# Shaping an antibody against a group II intron maturase domain

The target is a group II intron maturase-specific domain-containing protein from Actinomycetes.

Target sequence: MHIGYTLGEFARWLNPIIRGWMQYYGAFYRTELYPLLKRINYYLMRWVRKKYRRLKTFKDFHRRWKQVTTAYPLFFAHWKWVQSIW

Starting antibody Fv, with heavy (HC) and light (LC) chains each numbered sequentially: VH: QVQLVQSGGEVKKPGASVKVSCKASGYIILEYPISWVRQAPGQGLEWMGWIYELFGKTKYAQKVQGRVSMTIDTHTSTANMELRSLRSDDTAVYYCAKLDDFDDDSSSEEDRVVWGQGTTVTVSS VL: DVVMTQSPLSLPVTLGQPASISCRSSQSLLDDDGNTYLSWFQQRPGQSPRRLIYKVSNRDSGVPDRFSGSGSGTDFTLKISRVEAEDVGVYYCMQDVDDILTFGGGTKVEIK

In silico complex, binder last:
Amino acid sequence: MHIGYTLGEFARWLNPIIRGWMQYYGAFYRTELYPLLKRINYYLMRWVRKKYRRLKTFKDFHRRWKQVTTAYPLFFAHWKWVQSIW
Amino acid sequence: QVQLVQSGGEVKKPGASVKVSCKASGYIILEYPISWVRQAPGQGLEWMGWIYELFGKTKYAQKVQGRVSMTIDTHTSTANMELRSLRSDDTAVYYCAKLDDFDDDSSSEEDRVVWGQGTTVTVSS
Amino acid sequence: DVVMTQSPLSLPVTLGQPASISCRSSQSLLDDDGNTYLSWFQQRPGQSPRRLIYKVSNRDSGVPDRFSGSGSGTDFTLKISRVEAEDVGVYYCMQDVDDILTFGGGTKVEIK
């Protein structure tokens, strides 16, 4: 994952792609899409902690991850379906 | 382009509160920490705290802890700093700033350091 | 809290001559990621501050190459190789370790 991007740039770039997957696969294969969406969350978590110094040592990061994905479920298109990293 | 535009100057009496606003444009305000820094007349820069809204994290300088509140309104792209129980030594220019360092390979304008124009707060009896 | 000490407090300089500003921290600014988080800011009269240098020695975008930073650990220096009239103002170092930001007291650069 490229450290040169911002979180907003990733959202703008990824959301059309993620939304397309959700629309194309979501009618018949939604639960099979979840492992991919969880994997996206896993890489986003690793990237955010590497990019943003305020978050790299924050020991309750997974709790705050749940809070932010619940509070801002449209920041990434898939967060309304899959908030977990696992 | 990234900009931070602050609210106008204010005159307050001791014991009152002040709220300084900082409107962000050119980036998504919730994804970056916003710092507040003040400068008393003829004095140096003094950091007051930062807020990182996306993950609900704040940090306040010890000197203002208990008197300051920092919030983000994502609908209006506005950072707000409220300082309560004002004293004459709170007279200063107050700045909002996007100050965090990022790695050298960032190509985004959103990663750059930006300061607001400053808001003068005068506390006098 | 980290204490940042700048010297000199006032620096009168002849145009075209070099200037050197010192900043010392009360503890190492080396983070566990291997970076040293020391920045330099310039504040021209009547203006907001602007960043010149980050991570000790990296010039920010649009900063002239006559500005350079150096140092390590607790001892840092900002140099202006040839002072120009537009360099008048106050210069601040700042540390950003442990989520607390601390500015030095400032160095006023003026043309004599």
């Amino acid at each position: 994952m490229h450290i040169g991007y911002t979180l907003g740039e990733f959202a703008r770039w990824l959301n059309p792609i993620i939304r397309g997957w959700m629309q194309y696969y979501g009618a018949f294969y939604r639960t099979e899409l979840y492992p991919l969406l969880k994997r996206i969350n896993y890489y986003l978590m690793r990237w955010v902690r590497k990019k943003y110094r305020r978050l790299k040592t924050f020991k309750d990061f997974h709790r705050r991850w749940k809070q932010v994905t619940t509070a801002y479920p449209l920041f990434f298109a898939h967060w309304k379906w899959v908030q977990s990293i696992w | 382009q990234v900009q931070l535009v602050q609210s106008g100057g204010e005159v307050k009496k001791p014991g009152a509160s002040v709220k300084v606003s900082c409107k962000a444009s050119g980036y998504i305000i919730l994804e970056y920490p916003i710092s507040w820094v003040r400068q008393a007349p003829g004095q140096g820069l003094e950091w007051m705290g930062w807020i990182y809204e996306l993950f609900g994290k704040t940090k306040y300088a010890q000197k203002v802890q208990g008197r300051v509140s920092m919030t983000i309104d994502t609908h209006t792209s506005t950072a707000n700093m409220e300082l309560r129980s004002l004293r004459s030594d709170d007279t200063a220019v107050y700045y909002c700033a996007k100050l965090d360092d990022f790695d050298d390979d960032s190509s985004s304008e959103e990663d750059r350091v930006v300061w607001g124009q400053g808001t003068t707060v005068t506390v006098s009896s | 809290d980290v204490v940042m000490t700048q010297s000199p407090l006032s620096l009168p300089v002849t145009l075209g001559q070099p200037a050197s500003i010192s900043c010392r921290s009360s503890q190492s600014l080396l983070d566990d990621d291997g970076n040293t988080y020391l920045s330099w800011f310039q504040q021209r009269p009547g203006q907001s501050p602007r960043r010149l240098i980050y991570k000790v020695s990296n010039r920010d975008s649009g900063v002239p190459d006559r500005f350079s930073g150096s140092g390590s650990g607790t001892d840092f220096t900002l140099k202006i190789s040839r002072v120009e009239a537009e360099d008048v103002g106050v210069y601040y170092c700042m540390q950003d370790v442990d989520d607390i930001l601390t500015f030095g007291g400032g160095t006023k650069v003026e043309i004599k």

All structures and outcomes here are computed predictions, not measurements.

## The light-chain loops and CDR-H3

The first design puts asparagine in place of LC Asp99, in CDR-L3. The starting baseline has no reliable docking position, so the aspartate's partners are unknown. Relative to that baseline, the swap seems to disfavor complex formation in the model. Placement remains uncertain, and no contact explains the decline.

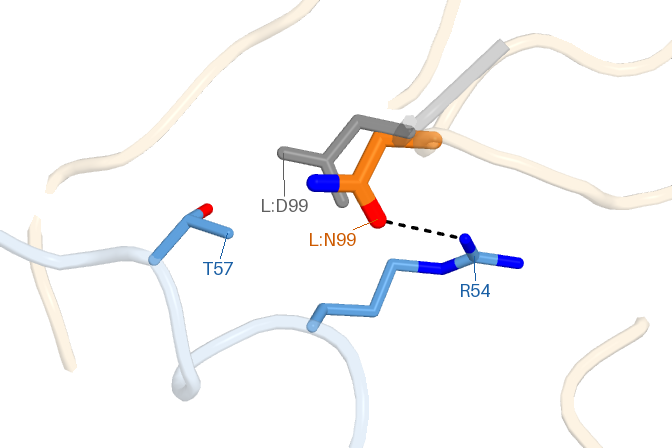
Asparagine in place of LC Asp99 near target Arg54 and Thr57, with the old side chain gray, the new one orange and target residues blue. Only one of the repeated predictions is pictured each time, with dashes for its possible hydrogen bonds; a bond that most other predictions lack is treated as absent in the text.

The next design has serine in place of HC Asp105 (CDR-H3) and leucine in place of LC Tyr37 (CDR-L1), neither with known partners. In silico, affinity declines. Removing a charge and an aromatic ring together leaves the docking unresolved.

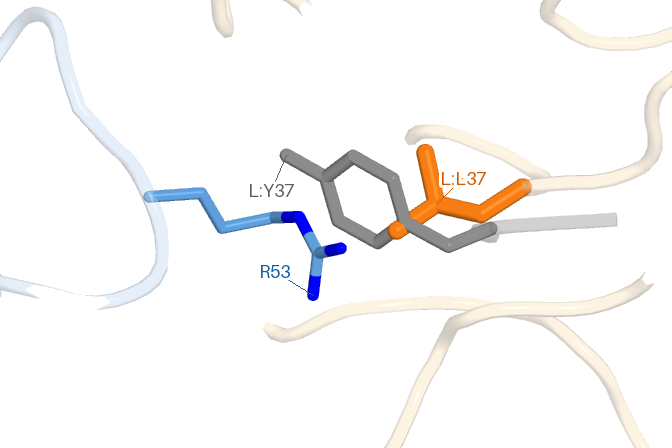
Leucine in place of LC Tyr37, with target Arg53.

Now the LC takes threonine in place of Asp32 and arginine in place of Tyr37 in CDR-L1, plus glutamate in place of Asp96 in CDR-L3. My read of the prediction is a probable loss in affinity. Making these loops more positive may suit an arginine- and lysine-rich target poorly, but there are no dependable contacts to check.

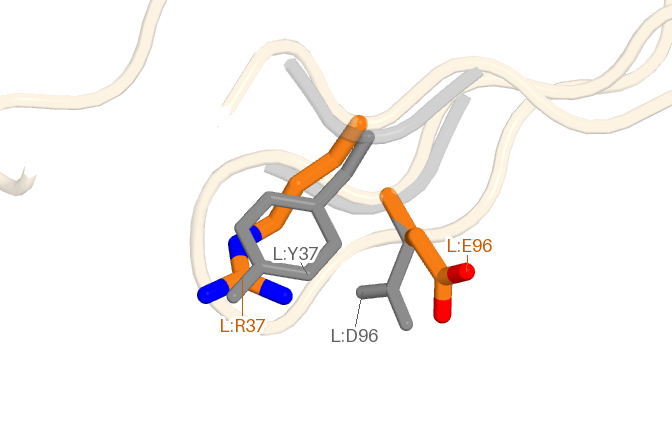
Glutamate in place of LC Asp96 and arginine in place of LC Tyr37, with the old binder overlaid on the new pose and no target residue close enough to draw.

Asparagine in place of HC Ser107 exchanges one small polar CDR-H3 residue for another. Against the target, this design is predicted to perform on par with the baseline. It too lacks a settled position and is set aside.

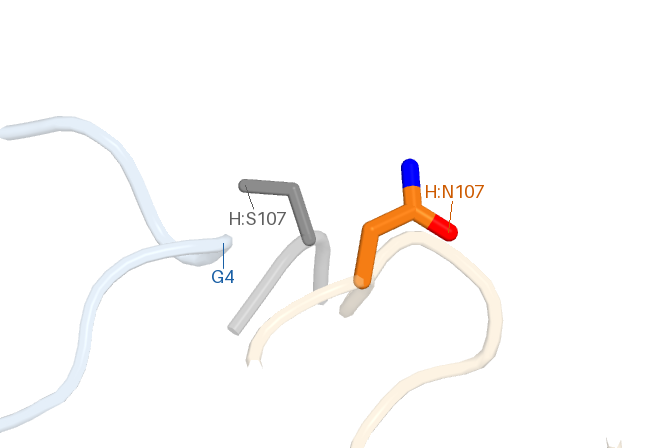
Asparagine in place of HC Ser107, with target Gly4.

## The heavy-chain loops and CDR-L3

Asparagine in place of HC Leu30 makes a hydrophobic CDR-H1 position polar. Here the swap lowers predicted binding. Lost nonpolar surface is a possible cause, though neither design docks clearly enough to show it.

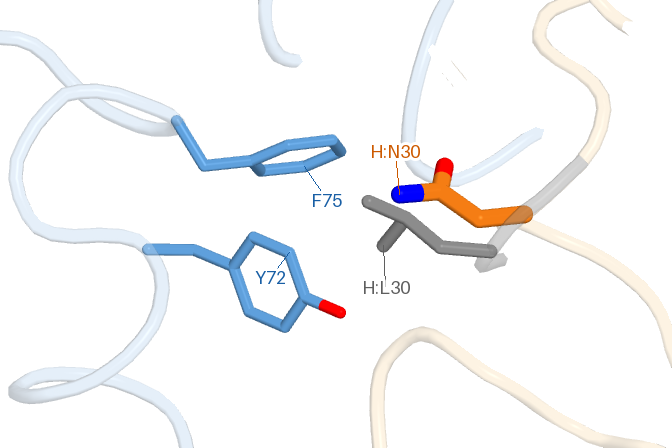
Asparagine in place of HC Leu30, with target Tyr72 and Phe75.

Another design combines leucine in place of HC Glu110 and glycine in place of HC Asp111, both in CDR-H3, with tyrosine in place of LC Asp99. Its modelled bond with the target is weaker than the baseline's. The contacts remain unknown, but shedding so much negative charge may be costly against a basic protein.

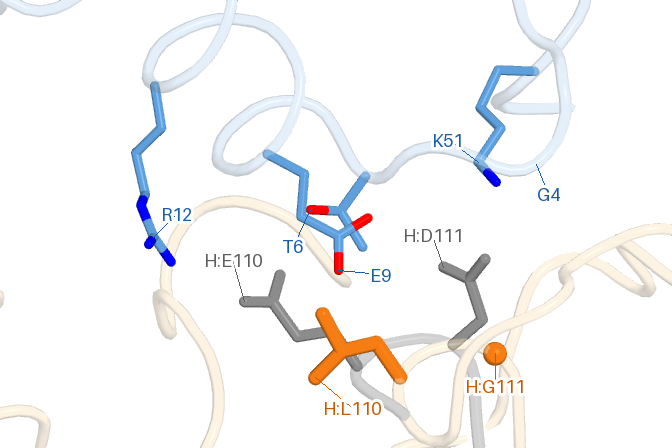
Leucine in place of HC Glu110 and glycine in place of HC Asp111, with target Gly4, Thr6, Glu9, Arg12 and Lys51.

Glutamate in place of HC Asp105 lengthens the side chain while keeping its charge. The swap seems to leave predicted complex formation unaffected. Docking is still ambiguous, and the starting sequence stays the baseline.

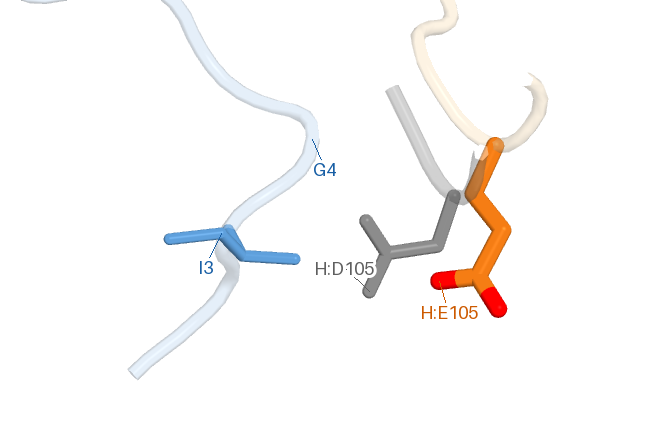
Glutamate in place of HC Asp105, with target Ile3 and Gly4.

Next comes phenylalanine in place of both HC Tyr52 (CDR-H2) and HC Asp103 (CDR-H3), neither with established partners. In silico, affinity improves, and this design becomes the baseline.

A credible complex now appears. HC Phe52 rests against target Tyr52 and Leu55, while HC Phe103 lies against target Lys50. The rings plausibly supply nonpolar anchors, since even lysine has a hydrocarbon stem to pack against. Their separate contributions are unknown.

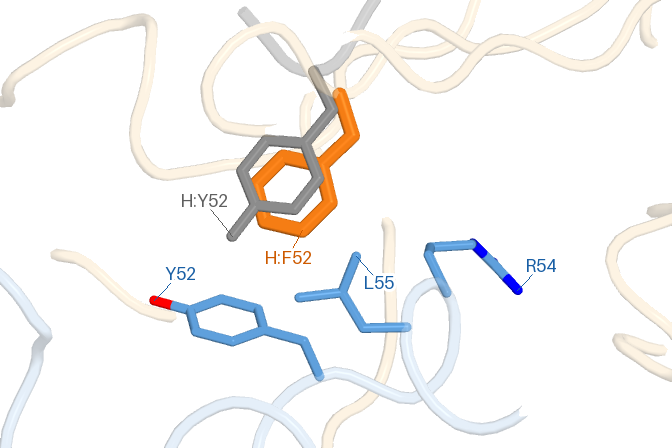
Phenylalanine in place of HC Tyr52, with target Tyr52, Arg54 and Leu55.

The following design has asparagine in place of HC Glu31 (CDR-H1) and isoleucine in place of HC Asp111. The glutamate touches target Leu7 and Phe75 and hydrogen-bonds to the Gly8 backbone, while the aspartate forms a salt bridge with target Lys51. I read the prediction as a probable loss in affinity. The docking becomes uncertain again, perhaps because asparagine has less reach and isoleucine cannot pair with a charge.

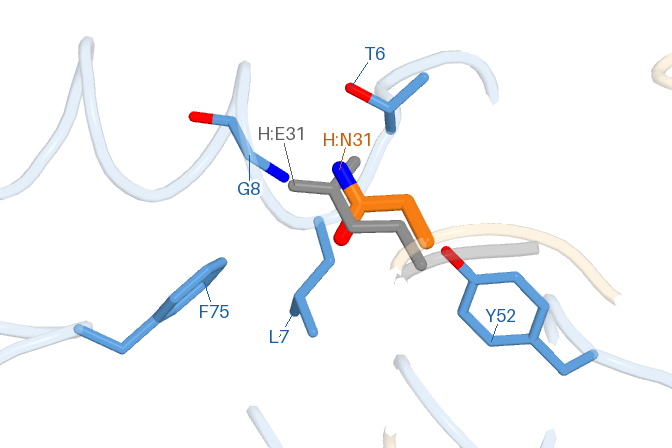
Asparagine in place of HC Glu31, with target Thr6, Leu7, Gly8, Tyr52 and Phe75.

Now histidine goes in place of HC Tyr32 (CDR-H1), serine in place of HC Phe55 (CDR-H2), and methionine in place of LC Leu101 (CDR-L3). The tyrosine grazes target Thr6, and the leucine grazes target Arg54. The phenylalanine packs against target Val48, Leu55, Phe61, Arg64 and Trp65, and its backbone hydrogen-bonds to Arg64. Against the target, this design is predicted to perform far better, and all three swaps enter the baseline.

The new residues make only glancing contact with the target: histidine with Tyr52, serine with Leu55, Phe58 and Arg64, and methionine with Arg54. Elsewhere, HC Ile28 and Leu30 settle against target Phe75, and HC Glu31 gains a hydrogen bond to the target Leu7 backbone. Meanwhile, HC Pro33, Lys57 and Asp100 lose interactions with target Arg54. The gain may come from reseating the loops, and no single swap can be credited.

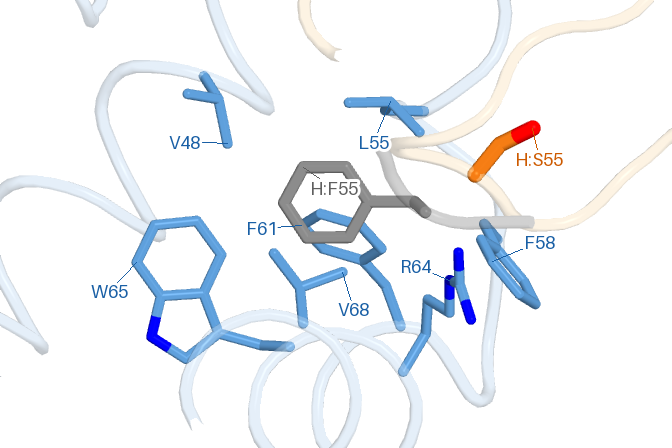
Serine in place of HC Phe55, with target Val48, Leu55, Phe58, Phe61, Arg64, Trp65 and Val68.

## CDR-H2 and CDR-H3

The next design puts asparagine in place of HC Phe52 and methionine in place of HC Ser106. The ring packs against target Tyr52, Arg54 and Leu55, and the serine hydrogen-bonds to the target Gly4 backbone. Here the swaps sharply lower predicted binding. No reliable docking survives, plausibly because asparagine cannot replace the ring's surface and methionine lacks serine's hydroxyl.

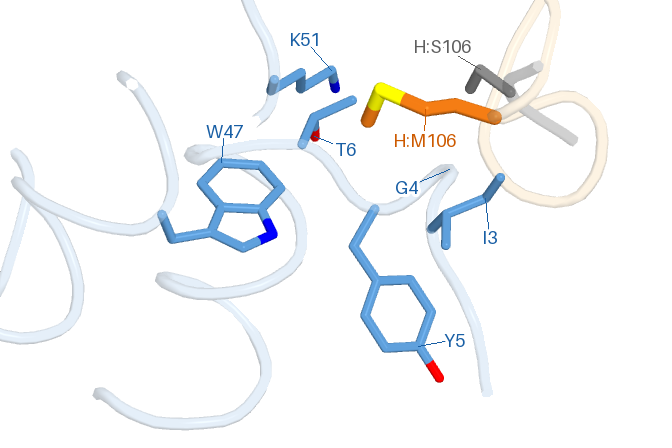
Methionine in place of HC Ser106, overlaid on the baseline pose, with target Ile3, Gly4, Tyr5, Thr6, Trp47 and Lys51.

Another HC design has isoleucine in place of Glu53, glutamine in place of Asp101, and tyrosine in place of Glu110. Glu53 forms a salt bridge with target Arg64 and hydrogen-bonds to target Tyr72. Asp101 pairs with target Arg53 and Arg54 through both charge and backbone hydrogen bonds. Glu110 bridges to target Arg12 and hydrogen-bonds to Thr6, though it sits near the like-charged Glu9.

The modelled bond with the target is far weaker, and the antibody loses its defined position. Neutralizing these arginine partners together probably outweighs any relief of repulsion.

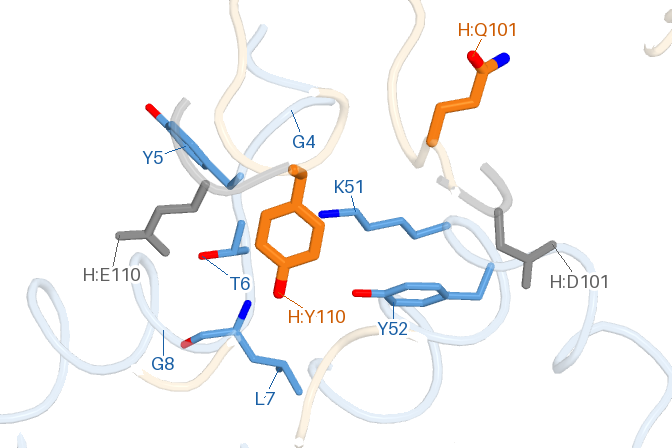
Tyrosine in place of HC Glu110 and glutamine in place of HC Asp101, overlaid on the baseline pose, with target Gly4, Tyr5, Thr6, Leu7, Gly8, Lys51 and Tyr52.

## The light-chain edge and the heavy-chain hydrophobic contacts

Asparagine in place of LC Asp99 returns, now on a baseline where the aspartate forms a salt bridge with target Arg54. The swap seems to favor complex formation in the model, and it is carried forward.

Asparagine still lies against target Arg54. HC Pro33 regains contact with that arginine and HC Leu54 reaches target Val48, while HC Asp101 loses its salt bridge to target Arg53. With other acids nearby, this charge may be dispensable, allowing closer packing. The same swap fares worse in the starting sequence, so its value evidently depends on the surrounding interface.

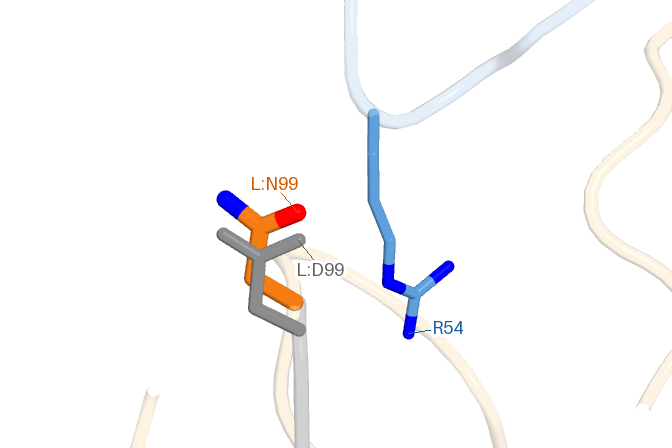
Asparagine in place of LC Asp99, with target Arg54.

In CDR-L1, the next design puts leucine in place of LC Asp32, which forms a salt bridge with target Lys56, and histidine in place of LC Tyr37, which packs against target Arg53. In silico, affinity falls steeply. The docking is no longer dependable, and either the missing charge or the smaller ring could be responsible.

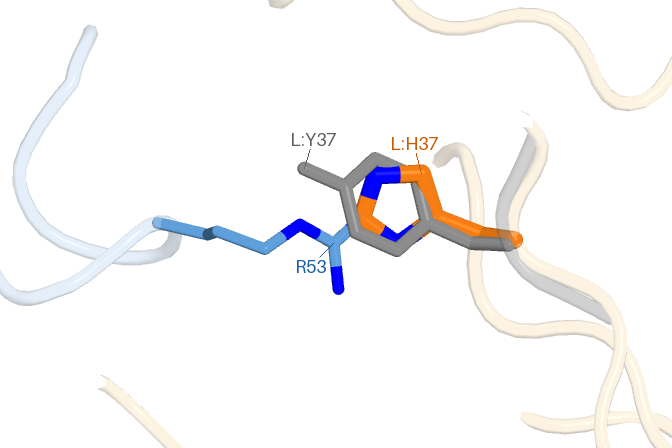
Histidine in place of LC Tyr37, overlaid on the baseline pose, with target Arg53.

A further HC design has methionine in place of Ile28, serine in place of Glu31, and valine in place of Leu54. Ile28 touches target Phe75, while Glu31 hydrogen-bonds to the backbone of target Leu7 and Gly8. Leu54 nestles among target Val48, Tyr52, Phe61, Trp65 and Val68, overlapping the patch that HC Phe55 once covered.

My read of the prediction is a probable large loss in affinity. No clear docking remains. Serine may be too short to reach the backbone and valine too small to fill the patch, though the effects cannot be separated.

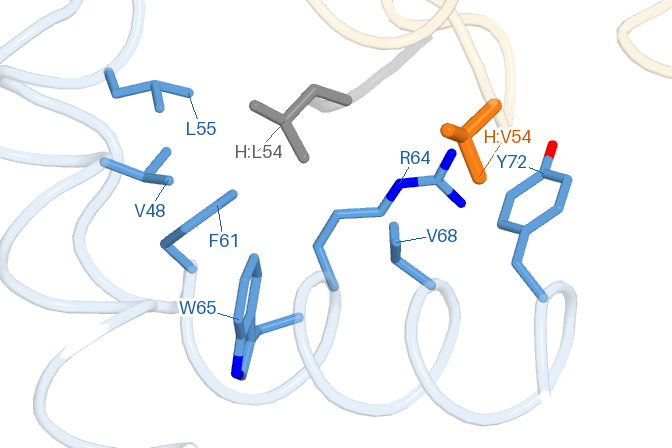
Valine in place of HC Leu54, overlaid on the baseline pose, with target Val48, Leu55, Phe61, Arg64, Trp65, Val68 and Tyr72.

## The complete interface

The best design carries HC His32, Phe52, Ser55 and Phe103 with LC Asn99 and Met101. It is predicted to bind far better than the start, with moderate confidence in the interface.

Final sequence: VH: QVQLVQSGGEVKKPGASVKVSCKASGYIILEHPISWVRQAPGQGLEWMGWIFELSGKTKYAQKVQGRVSMTIDTHTSTANMELRSLRSDDTAVYYCAKLDDFFDDSSSEEDRVVWGQGTTVTVSS VL: DVVMTQSPLSLPVTLGQPASISCRSSQSLLDDDGNTYLSWFQQRPGQSPRRLIYKVSNRDSGVPDRFSGSGSGTDFTLKISRVEAEDVGVYYCMQDVDNIMTFGGGTKVEIK

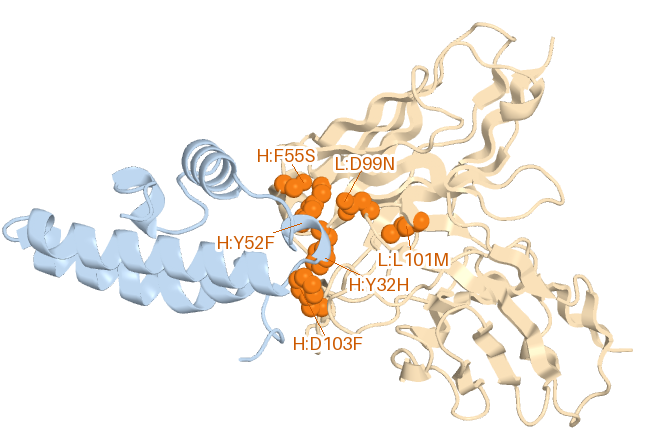
The whole final complex, with the target pale blue, the binder pale orange and side chains that differ from the start as orange spheres.

The predictions favor nonpolar anchors surrounded by acidic side chains. HC Phe52 covers target Tyr52, Arg54 and Leu55, and HC Phe103 lies along target Lys50 to Arg53. HC Leu54 fills the patch around target Phe61 and Trp65, with a small serine beside it, while HC Ile28 and Leu30 cover target Phe75.

Acids meet the target's basic residues: HC Glu53 with Arg64, HC Asp101 with Arg54, HC Glu110 with Arg12, HC Asp111 with Lys51, LC Asp31 and Asp32 with Lys56, and LC Asp96 with Arg53 and Arg54. HC Glu31 supplies backbone hydrogen bonds, and LC Tyr37 offers a ring to target Arg53.

The models argue against shrinking the anchors or stripping away these acids, although most of that evidence comes from combined swaps. More negative charge is not always favored: once the surrounding interface is established, neutral asparagine is preferred at LC position 99.